Student: A phenylalanine on one of this target's helices is surrounded by side chains from both antibody chains. What are the sequences?

The target, a 4Fe-4S binding protein: MGTWSTAKPVLKGKCTFCLFCWVFCPEGAISQDEANRKVTFNFEDCKGCGICVRECPTKAIEMVEVEGGR

The starting antibody Fv, numbered sequentially along each chain: VH: QVQLVQSGAEVKKPGASVKVSCKVSGYIITDLIIHWVRQAPGKGLEWMGGFNAKTRLAIYAQKFQGRVTMTEDTSTDTAYMELSSLRSEDTAVYYCATTDLRSYSLFPMDPWGRGTLVTVSS VL: QSALTQPPSASGSPGQSVTISCTGTSSDIGGNDYVSWYQQHPGKAPKLMIYEVSKRASGVPDRFSGSKSGNTASLTVSGLQAEDEADYYCSSLDDDIASIVFGTGTKVTVL

Predicted structure:
């Protein structure tokens, strides 16, 4: 299957703080940054499934390859 | 086939709480988002929130924040929605509806339970 | 919470087409493609018909089609049949209020 540990999500666009990615994440790897009204990603918990990228209504999240591989 | 069986109708006084259950069969509840949607008599549908049964995280519609709690019991494959401080305008049919986390899209709701009528009257 | 605006009713004769509009804003219909349509017969739960603007749910006949332009989504029921008489609700993600919003509903009558 895929290389879950080699591609990780990052914010590249405007996050509207709708939190659907946070609630949908099956690994609980997304956190709320309430002060800045955006989400953050825990790369150690994230398995790279891409759900948050697919379901972001503003397309603010992109998958990027993490340097060093696994 | 996911099937959703909801608890029976309830009559409550203003100020009370109600807890509606939604038993999931034919599927593992931890692979689902459980949505709760209500419909007042003669009115349209109103989303109350969604609950991730795997992580136990919930997102609540702003209107219900502070009054609604969504939970589950994995041992019985049952989701719950509790609405507190009931008012007469909370009289509605309350539906559970699901989204499969492994599905092609995570916002459409399919299937739905048959609904639970909650009547709030003095 | 704002509801998406739908006409209260629409009607057609068997075999004709009916189109239902669903008007929102740039934060919902106009801002994303997470638009769904639900059919609800009296006394029954809603049933998903269309998702992601134009995709048919499993088992939904191809006479149901969806589209959107700007802030307005549309459901078209062609080849109208008696069983299509029901209430129809649109829904959309609203990224400004972090919510799923439904339309006001349209009762379709088959004449």
């Amino acid at each position: 299957m895929g290389t879950w540990s080699t591609a990780k999500p990052v914010l590249k666009g405007k996050c509207t703080f709708c939190l659907f990615c946070w609630v949908f994440c099956p690994e609980g790897a997304i956190s709320q940054d309430e002060a800045n009204r955006k989400v953050t990603f825990n790369f150690e918990d994230c398995k790279g499934c891409g759900i948050c990228v697919r379901e972001c209504p503003t397309k603010a999240i992109e998958m990027v390859e993490v340097e060093g591989g696994r | 086939q996911v099937q959703l069986v909801q608890s029976g109708a309830e009559v409550k006084k203003p100020g009370a709480s109600v807890k509606v259950s939604c038993k999931v069969s034919g599927y593992i509840i931890t692979d689902l988002i459980i949505h709760w949607v209500r419909q007042a008599p003669g009115k349209g549908l109103e989303w109350m929130g969604g609950f991730n049964a795997k992580t136990r995280l919930a997102i609540y519609a702003q209107k219900f924040q502070g009054r609604v709690t969504m939970t589950e019991d994995t041992s019985t494959d049952t989701a719950y929605m509790e609405l507190s401080s009931l008012r007469s305008e909370d009289t509605a049919v309350y539906y559970c509806a699901t989204t499969d986390l492994r599905s092609y899209s995570l916002f459409p709701m399919d299937p739905w339970g048959r609904g639970t009528l909650v009547t709030v009257s003095s | 919470q704002s509801a998406l605006t739908q006409p209260p009713s629409a009607s057609g004769s068997p075999g004709q087409s009916v189109t239902i509009s669903c008007t929102g804003t740039s934060s919902d219909i106009g801002g994303n493609d997470y638009v769904s349509w639900y059919q609800q017969h009296p006394g029954k739960a809603p049933k998903l018909m269309i998702y992601e603007v134009s995709k048919r749910a499993s088992g939904v006949p191809d006479r149901f089609s969806g589209s959107k332009s700007g802030n307005t989504a549309s459901l078209t029921v062609s080849g109208l049949q008696a069983e299509d008489e029901a209430d129809y609700y649109c829904s959309s993600l609203d990224d400004d209020i972090a919510s799923i919003v439904f339309g006001t509903g349209t009762k379709v009558t088959v004449l």

Tutor: That is the target's Phe20, touched by heavy-chain Trp47, Ile59 and Phe107 and light-chain Leu93. Every structure and outcome here is predicted rather than measured. Each step modifies the incumbent, the best design so far.

Student: The first step is light-chain G31A/S99F. Gly31 grazes the target's Pro57, and Ser99 its Phe20. What happens?

Tutor: Predicted binding is far weaker, and no reliable pose emerges. Added bulk may disturb these loops, though either substitution could be responsible.

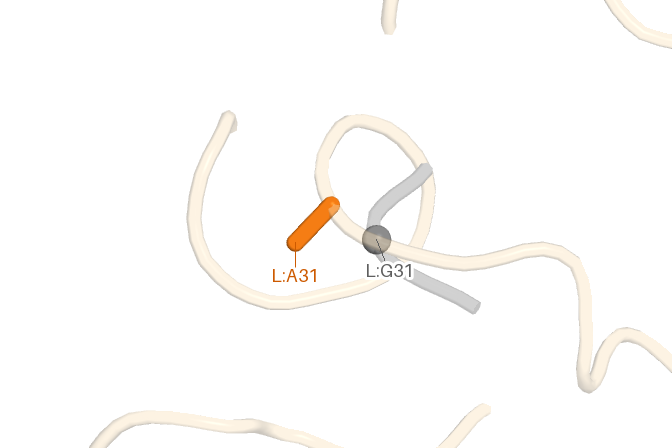
Light-chain G31A, with no target residue near enough to draw; close-ups show old side chains gray, new ones orange and target residues blue. Only one of the repeated predictions is pictured each time, with dashes for its possible hydrogen bonds; the description keeps to bonds found in a majority of the models.

Student: What about light-chain N32S/D95N? Both original residues rest against target Pro57.

Tutor: It ranks about the same, so the incumbent stays. Ser32 only brushes the proline, while Asn95 keeps its contact. Asp95's charge seems dispensable.

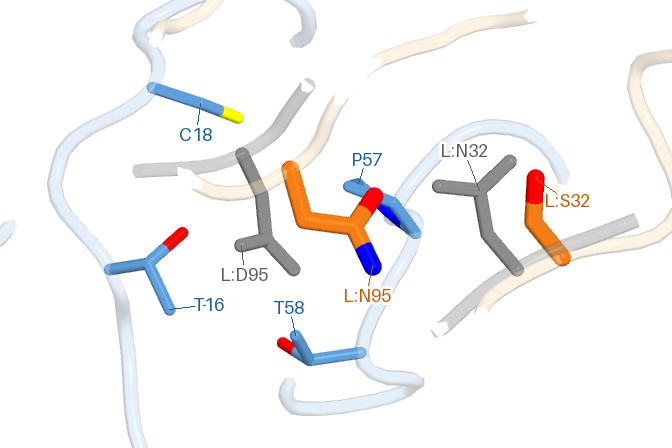
Light-chain N32S/D95N with target Thr16, Cys18, Pro57 and Thr58.

Student: In heavy-chain L57F/L106R, Leu57 starts against target Trp22, and Leu106 against target Phe24, Ile51 and Glu55.

Tutor: The calculation disfavors it and cannot place the antibody confidently. Arginine may suit that largely hydrophobic patch poorly, but Phe57 could also contribute.

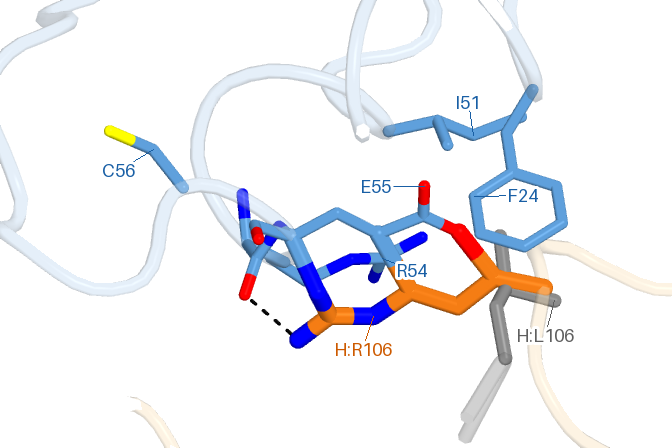
Heavy-chain L106R with target Phe24, Ile51, Arg54 and Glu55.

Student: And light-chain A98G/I100V? Ala98 contacts target Cys18, and Ile100 skims Phe20.

Tutor: The ranking holds steady, as does the incumbent. Both smaller residues touch lightly, and light-chain Asp95 picks up target Thr58. Modest trimming appears tolerable here.

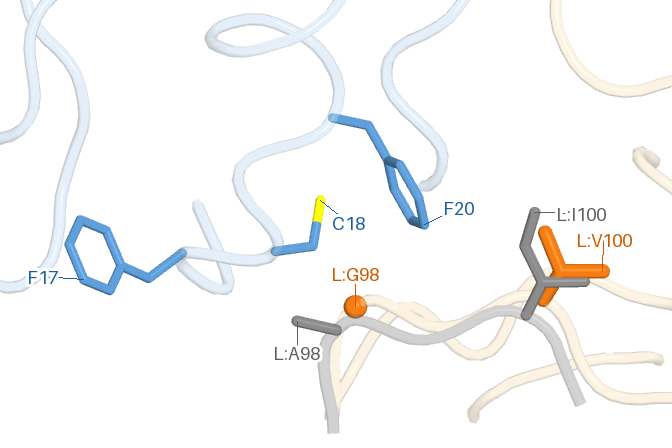
Light-chain A98G/I100V with target Phe17, Cys18 and Phe20.

Student: Light-chain N32H/D95A revisits the pair lying against target Pro57. How does it fare?

Tutor: It is expected to be a stronger binder and becomes the incumbent. Both residues still meet Pro57, and Ala95's backbone hydrogen-bonds to target Thr16. Heavy-chain Lys54 also gains a bond to target Pro26's backbone. A ring and a methyl group may complement proline well, though their contributions cannot be separated.

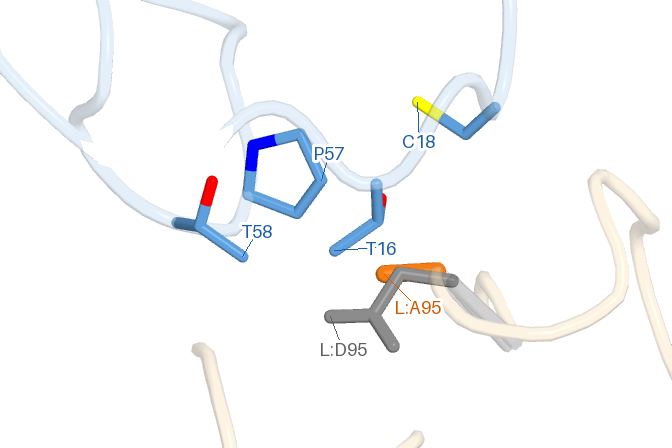
Light-chain D95A with target Thr16, Cys18, Pro57 and Thr58.

Student: Take heavy-chain T55I/L106V. Thr55 skirts the target loop from Cys25 to Gly28, and Leu106 sits on its Phe24, Ile51 and Glu55.

Tutor: This ranks far worse, with no trustworthy pose. Valine may fall short of the patch, or isoleucine may crowd the loop.

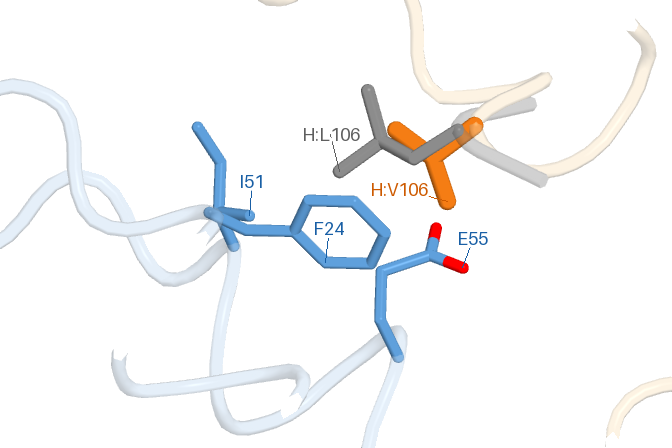
Heavy-chain L106V, laid onto the earlier pose, with target Phe24, Ile51 and Glu55.

Student: What does heavy-chain L57K do alone, given the leucine's contact with target Trp22?

Tutor: Predicted binding is essentially unchanged, and leucine stays. Lysine still lies against Trp22, presumably using its hydrocarbon stem. The backbones of heavy-chain Ser103 and Tyr104 gain hydrogen bonds to target Arg54, without evident benefit.

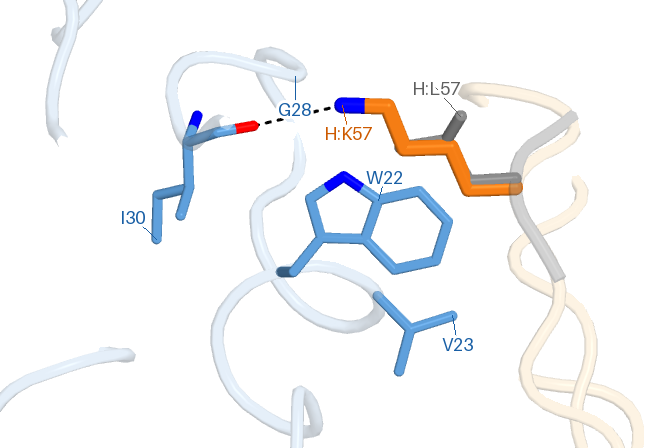
Heavy-chain L57K with target Trp22, Val23, Gly28 and Ile30.

Student: And heavy-chain L57N/Y104G? Leu57 touches target Trp22, and Tyr104 leans on target Arg54.

Tutor: The calculation has no preference, so neither is kept. Asn57 reaches target Trp22 and Val23, while Gly104 bonds to Arg54 through its own backbone. The tyrosine ring appears unnecessary.

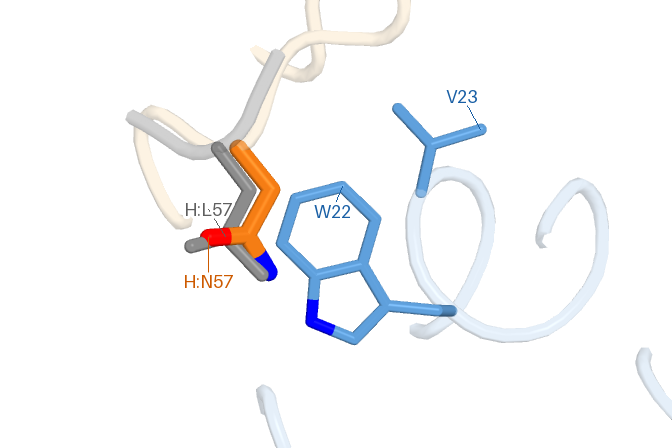
Heavy-chain L57N with target Trp22 and Val23.

Student: Light-chain Ile100 now presses on target Phe20. What comes of I100S?

Tutor: It is expected to be a weaker binder. Serine hardly reaches the ring. Since valine was tolerated earlier, this position probably needs some hydrophobic bulk.

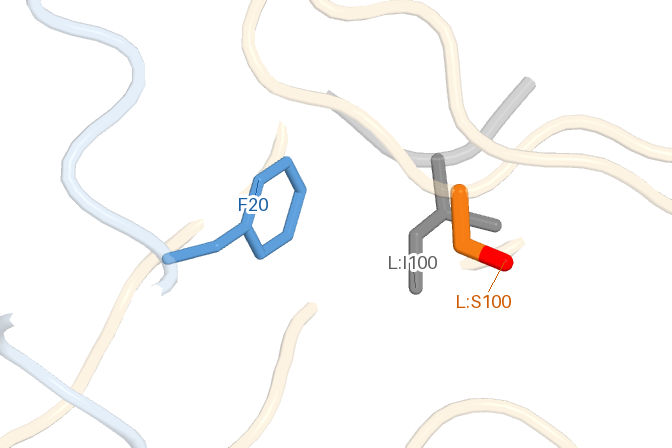
Light-chain I100S with target Phe20.

Student: Next, heavy-chain F107W comes with light-chain Y34H. Phe107 contacts target Phe20, Phe24 and Glu55. Tyr34 touches target Glu55 and Pro57 and hydrogen-bonds to Arg54's backbone.

Tutor: The pair is favored by the calculation and carried forward. Trp107 keeps the packing and adds a hydrogen bond to Glu55, while His34 touches Glu55 and bonds to its backbone. Rings with an NH donor plausibly suit a glutamate beside aromatic residues. That apparently outweighs light-chain Glu52 approaching the like-charged Glu55, and heavy-chain Tyr104 losing its packing on target Arg54.

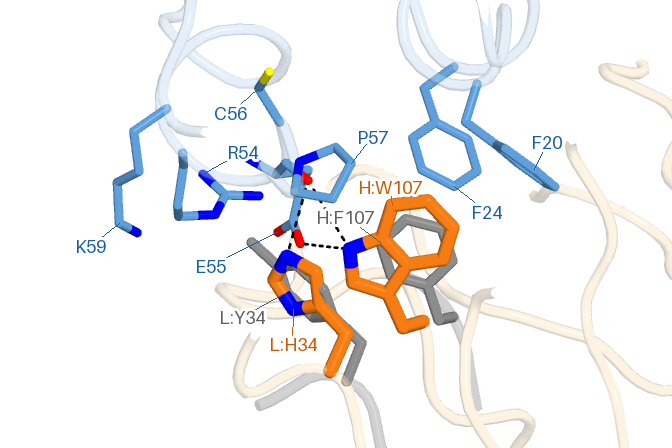
Heavy-chain F107W and light-chain Y34H with target Phe20, Phe24, Arg54, Glu55 and Pro57.

Student: Suppose heavy-chain L57E joins light-chain S99R. Leu57 rests on target Trp22, and Ser99 is at the fringe of Phe20.

Tutor: Predicted binding is much weaker. Those contacts persist, but the interface rearranges. Heavy-chain Arg102 gains a salt bridge to target Glu27, while heavy-chain Ile59 leaves Phe20 and light-chain Ala95 loses its Thr16 bond. Those losses may matter more, and either new charge could be the cause.

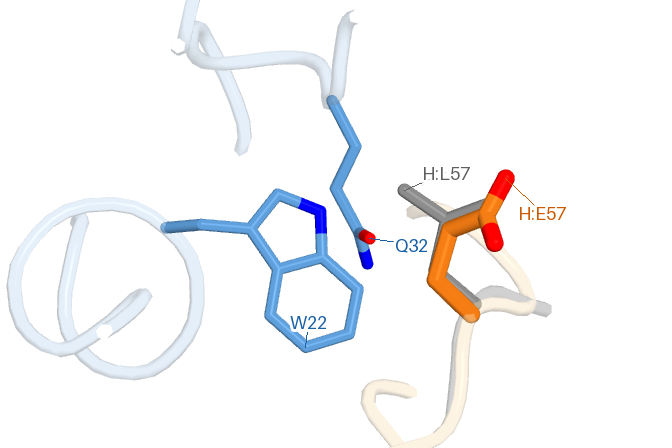
Heavy-chain L57E with target Trp22 and Gln32, the old binder laid onto the new pose.

Student: How about heavy-chain K54R with light-chain G31P? Lys54 touches target Pro26 and forms a salt bridge with Glu27, while Gly31 grazes Pro57.

Tutor: It ranks worse. Arginine retains the lysine's contacts and bonds to Pro26's backbone, and Pro31's backbone bonds to target Lys59. However, heavy-chain Trp47 and light-chain Ile100 both come off Phe20, which may cost more than the new bonds repay.

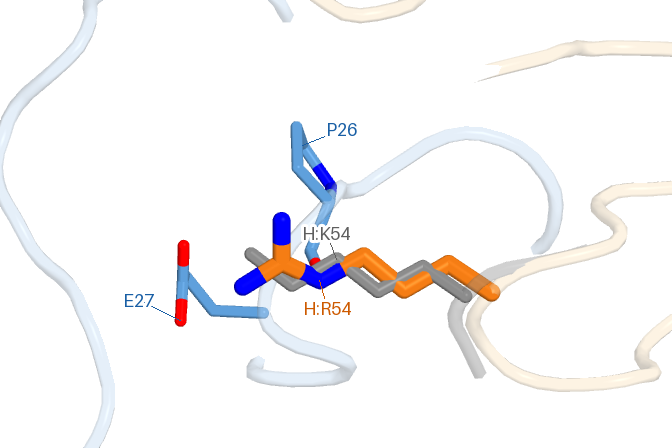
Heavy-chain K54R with target Pro26 and Glu27.

Student: Then heavy-chain S103Q with light-chain G31R? Ser103's backbone bonds to target Arg54, and Gly31 lies just within reach of Pro57.

Tutor: The calculation disfavors this. Arg31 reaches target Thr58, but Gln103 holds no lasting contact. Although other heavy-chain residues take up target Arg54, heavy-chain Leu106 slips off Phe24. Lost hydrophobic packing is again a plausible reason.

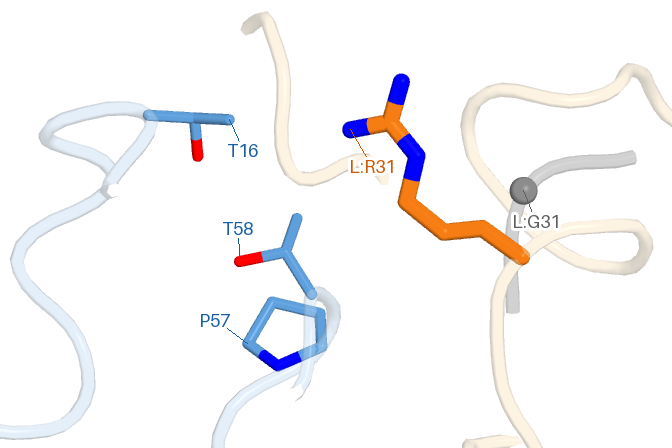
Light-chain G31R with target Thr16, Pro57 and Thr58.

Student: Heavy-chain Thr55 only brushes the target's Cys25 to Gly28 loop. What does T55P do?

Tutor: It is expected to be a far weaker binder. Proline brushes most of the same residues, so contacts explain little. Its rigid ring and missing backbone NH may distort CDR-H2.

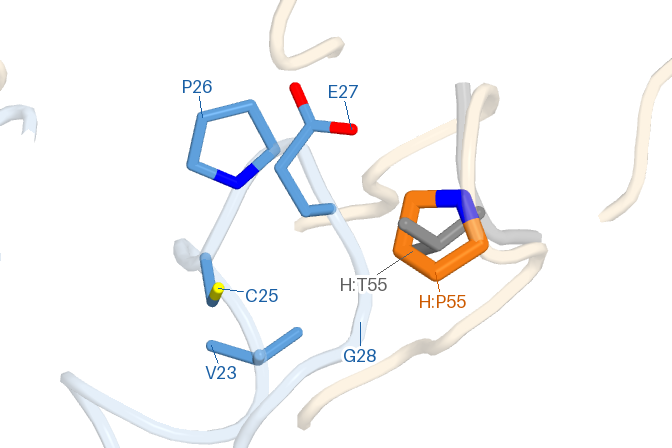
Heavy-chain T55P with target Val23, Cys25, Pro26, Glu27 and Gly28.

Student: Consider heavy-chain K54R/Y104S. Lys54 meets target Pro26 and Glu27, and Tyr104 now holds target Arg54 through a backbone bond.

Tutor: Predicted binding is stronger, giving a new incumbent. The new arginine keeps the packing and salt bridge, and Ser104 keeps the backbone bond, so the contacts don't reveal why. K54R's earlier setback may have come from G31P, but neither substitution here earns sole credit.

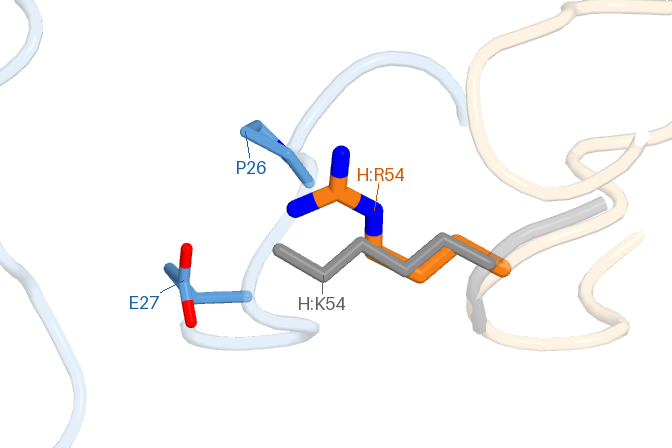
Heavy-chain K54R with target Pro26 and Glu27.

Student: And light-chain L93A, where leucine contacts both target Phe20 and Pro57?

Tutor: It ranks better and is kept. Alanine leaves Phe20 and scarcely touches Pro57. Lost contact doesn't explain a gain, though a smaller side chain might give neighbors such as heavy-chain Trp107 room to settle.

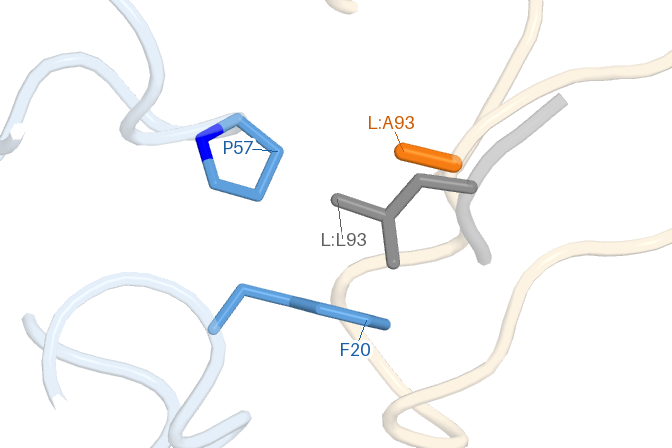
Light-chain L93A with target Phe20 and Pro57.

Student: Which design is best overall?

Tutor: That one, carrying heavy-chain K54R/Y104S/F107W and light-chain N32H/Y34H/L93A/D95A. It ranks far better than the start, with a confidently predicted interface.

Its sequence: VH: QVQLVQSGAEVKKPGASVKVSCKVSGYIITDLIIHWVRQAPGKGLEWMGGFNARTRLAIYAQKFQGRVTMTEDTSTDTAYMELSSLRSEDTAVYYCATTDLRSSSLWPMDPWGRGTLVTVSS VL: QSALTQPPSASGSPGQSVTISCTGTSSDIGGHDHVSWYQQHPGKAPKLMIYEVSKRASGVPDRFSGSKSGNTASLTVSGLQAEDEADYYCSSADADIASIVFGTGTKVTVL

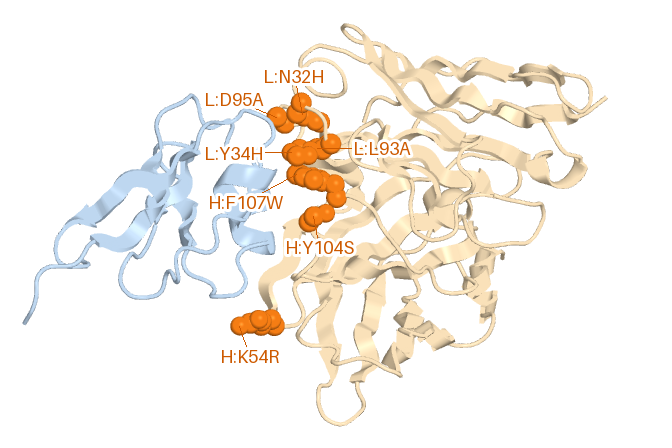
The final complex, target pale blue and binder pale orange, with side chains that differ from the start as orange spheres.

Student: So what does this target want from a binder?

Tutor: The predictions favor hydrophobic cover for its Phe20, Val23 and Phe24, supplied by heavy-chain Ile33, Trp47, Ile59, Leu106 and Trp107 and light-chain Ile100. Target Glu55 suits hydrogen-bonding rings, heavy-chain Trp107 and light-chain His34. Target Glu27 pairs with a positive side chain at heavy-chain 54, and heavy-chain Asn52 bonds to the target backbone nearby. Target Arg54 is held by the backbone of heavy-chain 103 and 104. Around target Pro57, the calculation prefers light-chain histidine at 32 and alanines at 93 and 95.

Heavy-chain 57 accepts some variety. Avoid proline at heavy-chain 55, serine at light-chain 100, and trading aromatic packing for peripheral polar contacts. Replacing heavy-chain Leu106 or light-chain Gly31 or Ser99 is also consistently disfavored, though those changes only appear alongside other substitutions.